Side-chain swaps in a nanobody against Gll4341

The target is the Gll4341 protein from Gloeobacterales: MNRKRLSHLHKQLQKLAAYGPDWDGYGAAPVSGLALAAAEQFLQSEWLDGIASVYRPAIEPLHSGGLRIDWATTDPEAEDDAYVEVTIDAQGQIHWLAVLGEDTLQLDATVEEAAVRTAETLKT

The starting nanobody, numbered sequentially: QVQLQESGGGLVEAGGSLRLSCLGSGLFYEFSSVGWFRQAPGKEREFVASIYWRASKRNYADSVKGRFTISRDNAKNTVYLQMSSLKPEDTAVYYCAGETYGNAQVWGQGTQVTVSS

Predicted starting complex, target first:
Amino acid sequence: MNRKRLSHLHKQLQKLAAYGPDWDGYGAAPVSGLALAAAEQFLQSEWLDGIASVYRPAIEPLHSGGLRIDWATTDPEAEDDAYVEVTIDAQGQIHWLAVLGEDTLQLDATVEEAAVRTAETLKT
Amino acid sequence: QVQLQESGGGLVEAGGSLRLSCLGSGLFYEFSSVGWFRQAPGKEREFVASIYWRASKRNYADSVKGRFTISRDNAKNTVYLQMSSLKPEDTAVYYCAGETYGNAQVWGQGTQVTVSS
């Protein structure tokens, strides 16, 4: 993942930190300090530099006070695309999920495990 | 309190088509995946199809492969089930369900699909 994309994700993370209660209009919790801290640590990992440029990152707040960072291709109809999703709950706990063809892989992960697994899945 | 609302059910003749919609309130993409399930009277609820929020991977029950297509519109926070070549045995209440972290599920209220011969 190039430095411009990483800088954009950090800016989006800062925007999420400013969200107050009810930011979605449906009673959402603010993104927790623990989720923000885990995401910051995750985004600083050098492993993420190995992600192929065809995979576009996004970061989104969750209703429950967590957040999600995911990578997908720009062609969501491509049959053999890899997809990775890093979900960080309000307690800062990380769930890692990948879809590779017909396989789905999941684990509860540390920050480092999530970064390594993401890079290994989404390398050229 | 993310909620799911199904729509698009109705009465259709065998061989016909319907398109179901599942609209999420709030941030629908809190779910890792969204799926369709159905329950006929007196039967257990069964899986029909699922799609990951941002992945291209779609899953289908064998009984609907080639006839049903799941899709999504992330901008509209909506998942669709296009049903074609409908059969009387497809008659059921169809439920939309979202799955968080691969474990927890949130269910909609259901929409009736009735296929007459």

All structures and binding outcomes here are computed predictions, with no measurements behind them.

1. The binder's Y52, in CDR2, rests on target L97 and V99. Does Y52→W affect binding? It seems to: predicted binding weakens. The mutant has no reliable pose, perhaps because the larger ring fits this hydrophobic patch poorly.

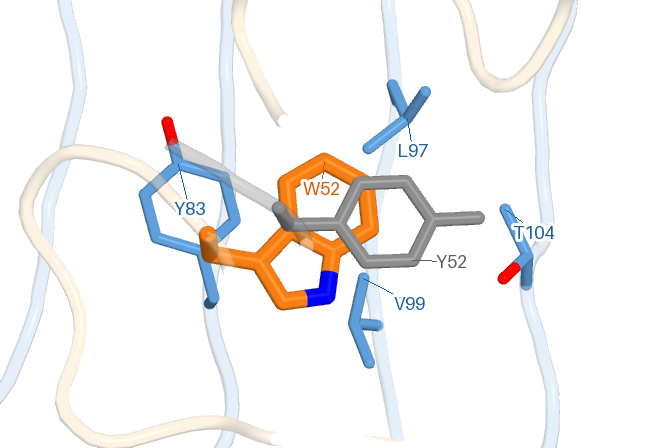
Y52→W beside target L97 and V99, with the old side chain gray, the new orange and target residues blue. Each close-up shows one of several predicted models, with close polar atoms joined by dashes; the discussion ignores those that don't recur across predictions.

2. Is binding diminished by Y52→L, at the same patch? Yes, the prediction is diminished, again without a dependable pose. Hydrophobicity alone apparently cannot replace tyrosine's shape and hydroxyl.

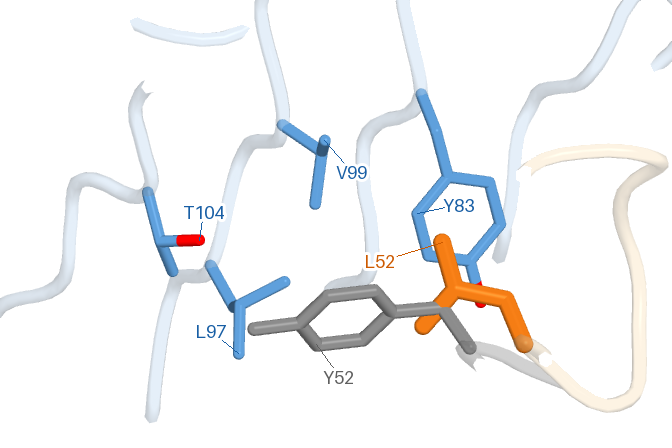
Y52→L beside target Y83, L97, V99 and T104.

3. In CDR1, binder L27 lies against target W23. Does L27→D make the binder less sticky? Yes, it is predicted to be less sticky. Its placement becomes uncertain; a carboxylate probably suits neither that ring nor the nearby target D24.

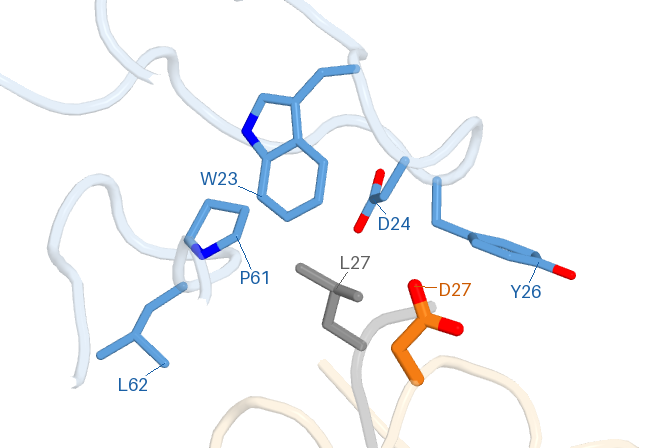
L27→D near target W23 and D24.

4. Binder S32 hydrogen-bonds to target E85, Y52 covers L97 and V99, and S56 grazes A78 and D81. Do S32→H, Y52→S and S56→I together affect binding? They seem to: predicted binding weakens sharply. No trustworthy pose emerges. Losing the tyrosine is a plausible cause, but this mutant cannot separate the swaps.

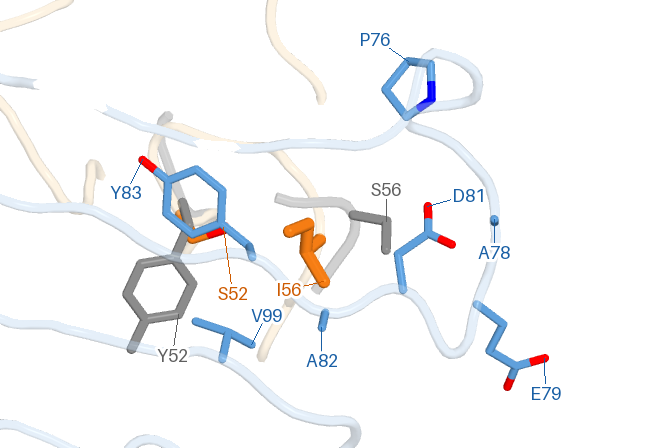
S56→I and Y52→S, overlaid on the earlier pose, near target A78, D81 and V99.

5. Binder S32 bonds to target E85, while E99 and G102 in CDR3 make no lasting contact. Is binding diminished by S32→T, E99→M and G102→N? No, it is predicted to be enhanced, and this mutant becomes the running best. T32 keeps the bond and also packs against E85, binder Y29 gains target L62, and M99 and N102 still lack steady contacts. Threonine's extra methyl may help, though no swap is tested alone.

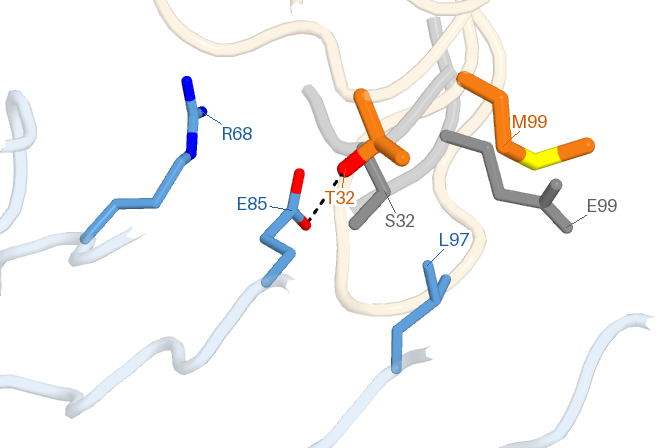
S32→T and E99→M, with target R68, E85 and L97.

6. In CDR3, binder Y101 lies on target T87 and H95, with a backbone hydrogen bond to H95. Does Y101→T make the binder less sticky? Yes, the modelled grip loosens. T101 keeps only the packing on H95, and binder Y29 and Y52 lose bonds to target D24 and T104. Threonine seems too short to span these strand residues.

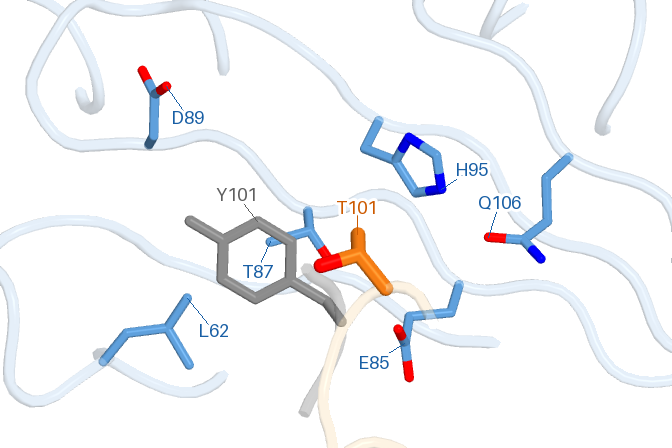
Y101→T beside target T87, D89 and H95.

7. Binder F31, in CDR1, only brushes target R68. Does F31→W affect binding? It seems to: computed binding weakens. W31 makes a backbone bond to R68 and binder E30 gains bonds to target S64, but Y29 loses target W23 and D24, and L27 loses H63. The bigger ring may disturb the loop.

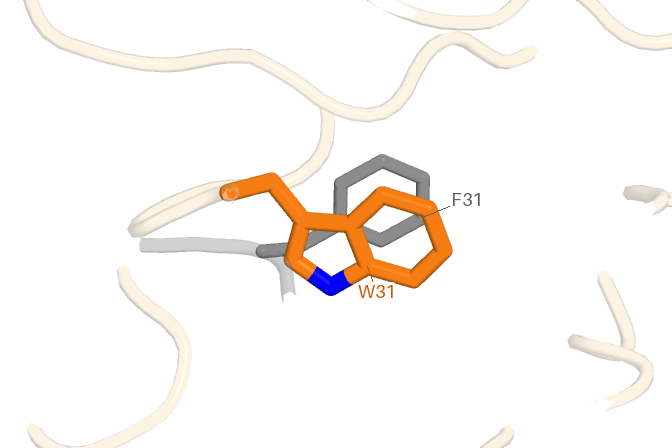
F31→W, with no target residue close enough to draw.

8. Binder Y52 now packs against target Y83 and V99 and hydrogen-bonds to T104. Is binding diminished by Y52→S alone? Yes, greatly so in the prediction, and no convincing pose remains. Serine has a hydroxyl, but presumably lacks the reach and packing surface that the ring provides.

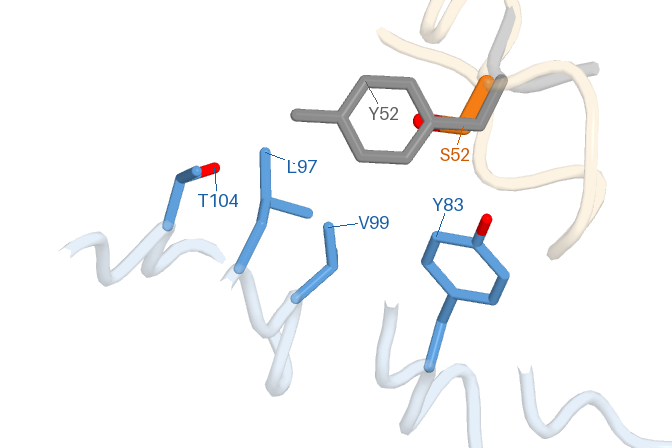
Y52→S, overlaid on the earlier pose, with target Y83, V99 and T104.

9. Binder Y29 touches target W23, D24 and L62 and bonds to D24 and R68. Y52 meets Y83, V99 and T104, and A55 touches Y83. Do Y29→Q, Y52→R and A55→L leave the binder less sticky? Yes, less sticky by prediction. Q29 keeps its backbone bond to R68 but moves to target E60 and P61. R52 retains V99 and T104, L55 adds V99, and T32 loses its bond to E85. The loss of two aromatic rings may outweigh the gains.

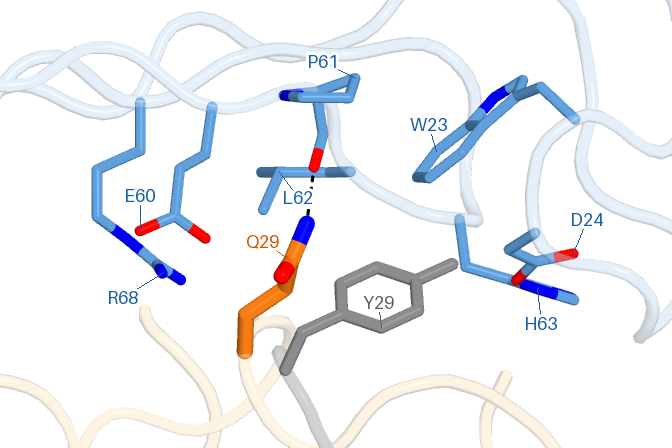
Y29→Q among target W23, D24, E60, P61 and L62.

10. Binder Y29 has those same partners, E30 lies on target L62 and H63 and bonds to the H63 backbone, and Y101 covers T87 and H95. Do Y29→W, E30→N and Y101→L affect binding? They seem to: predicted binding falls steeply. The pose shifts, with W29 just skimming target E60 and R68, N30 making a backbone bond to R68, and L101 keeping only H95. Several anchors change at once, so the blame cannot be divided.

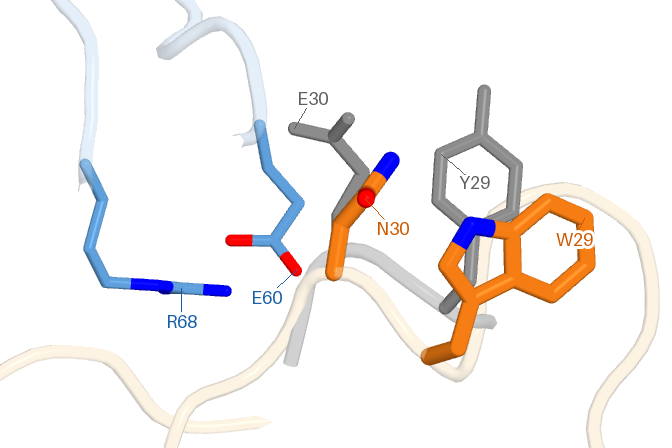
Y29→W and E30→N near target E60 and R68, with the old binder overlaid on the new pose.

11. Binder K57, in CDR2, touches target D81 and V99 and forms a salt bridge with E102. Is binding diminished by K57→Q? No, the computed binding is enhanced, giving a new running best. Q57 bonds to the backbone of target D81 and packs against V99 and G101, while binder Y101 gains D89. A well-placed amide may be worth more here than a flexible salt bridge.

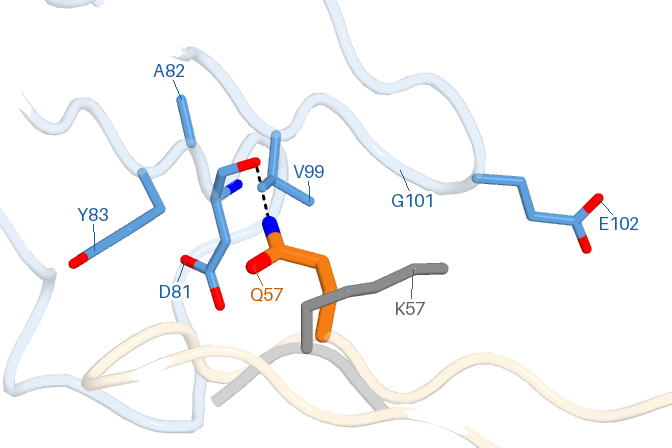
K57→Q beside target D81, V99, G101 and E102.

12. Binder G26 and N103 make only glancing contact with target Y26 and Q106, respectively, and A55 rests on Y83. Do G26→W, A55→I and N103→T make the binder less sticky? Yes, it is expected to be far less sticky. W26 packs against target Y26 and H63, I55 adds V99, and T103 has no stable contact. Binder L27, W53 and R54 each lose a contact, so the added bulk may displace its neighbours.

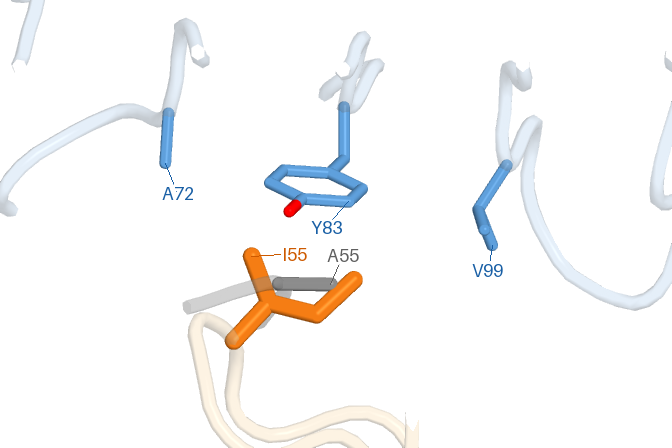
A55→I beside target A72, Y83 and V99.

13. Binder Y101 now spans target L62, T87, D89 and H95. Does Y101→V affect binding? It seems to: modelled binding weakens. V101 reaches only T87. Like threonine, valine appears too small for this broad surface.

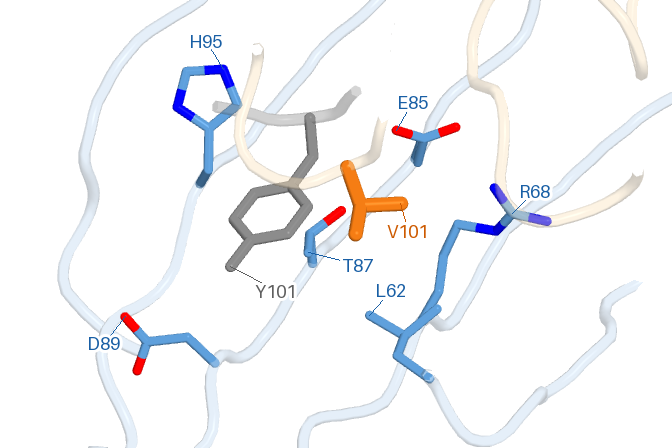
Y101→V with target L62, T87, D89 and H95.

14. Binder Y52 meets target L97, V99 and T104, and S56 skims D81. R54 packs against D70, A72 and Y83, forms a salt bridge with D70 and bonds to the R56 backbone. Is binding diminished by Y52→I, R54→E and S56→K? Yes, severely in the prediction. The pose cannot be trusted. Glutamate would probably repel D70, but the lost tyrosine could also explain the result.

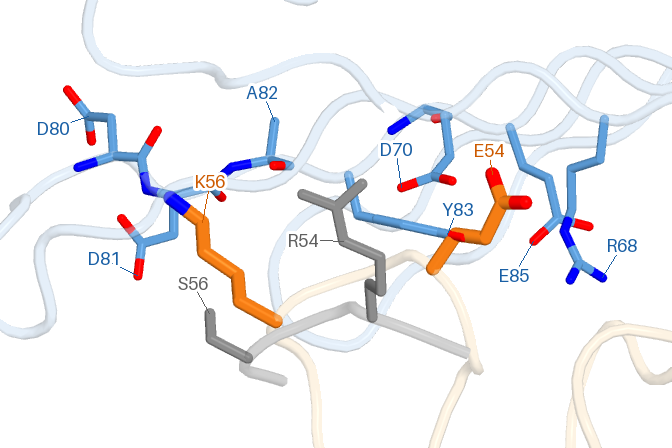
R54→E and S56→K, overlaid on the earlier pose, near target D70, D81 and Y83.

15. Binder E30 lies against target L62 and H63 and bonds to the H63 backbone. Does E30→D make the binder less sticky? No, it is predicted to become stickier, and takes over as the running best. D30 stays on H63 and bonds to its backbone, and to both the backbone and side chain of S64. Binder G26, F31 and N103 gain bonds to target H63, R68 and Q106, though L27 loses H63. The shorter acid probably fits this target loop more closely.

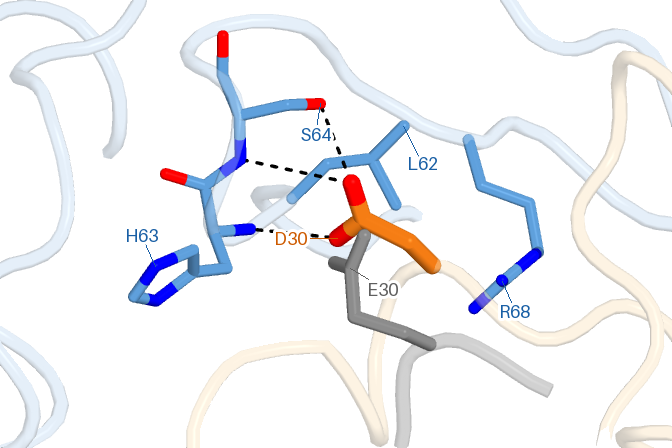
E30→D beside target L62, H63, S64 and R68.

The best design overall carries S32→T, E99→M, G102→N, K57→Q and E30→D. It has a confidently modelled interface and is predicted to bind far better than the start: QVQLQESGGGLVEAGGSLRLSCLGSGLFYDFTSVGWFRQAPGKEREFVASIYWRASQRNYADSVKGRFTISRDNAKNTVYLQMSSLKPEDTAVYYCAGMTYNNAQVWGQGTQVTVSS

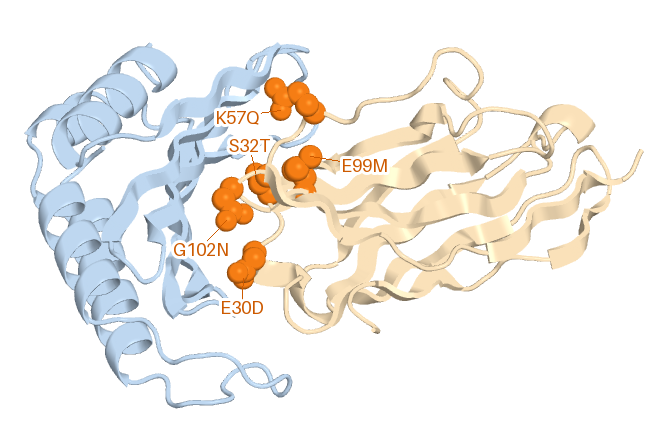
The final complex, with the target pale blue, the binder pale orange and changed side chains as orange spheres.

What does this target want? The predictions favor tyrosine at binder 52, against target V99 and T104, and at binder 101, across L62, T87, D89 and H95. They favor a short acid at binder 30 for the H63–S64 loop and a neutral amide at 57 for the D81 backbone. Binder Y29 on target W23 and L62, R54 paired with D70, and T32 bonded to E85 also carry the interface, although these positions were only changed alongside others.

The predictions argue against replacing Y52, shrinking Y101, putting aspartate at binder 27 or enlarging F31. Extra bulk at binder 26 and 55 is also suspect, on the weaker evidence of combined swaps.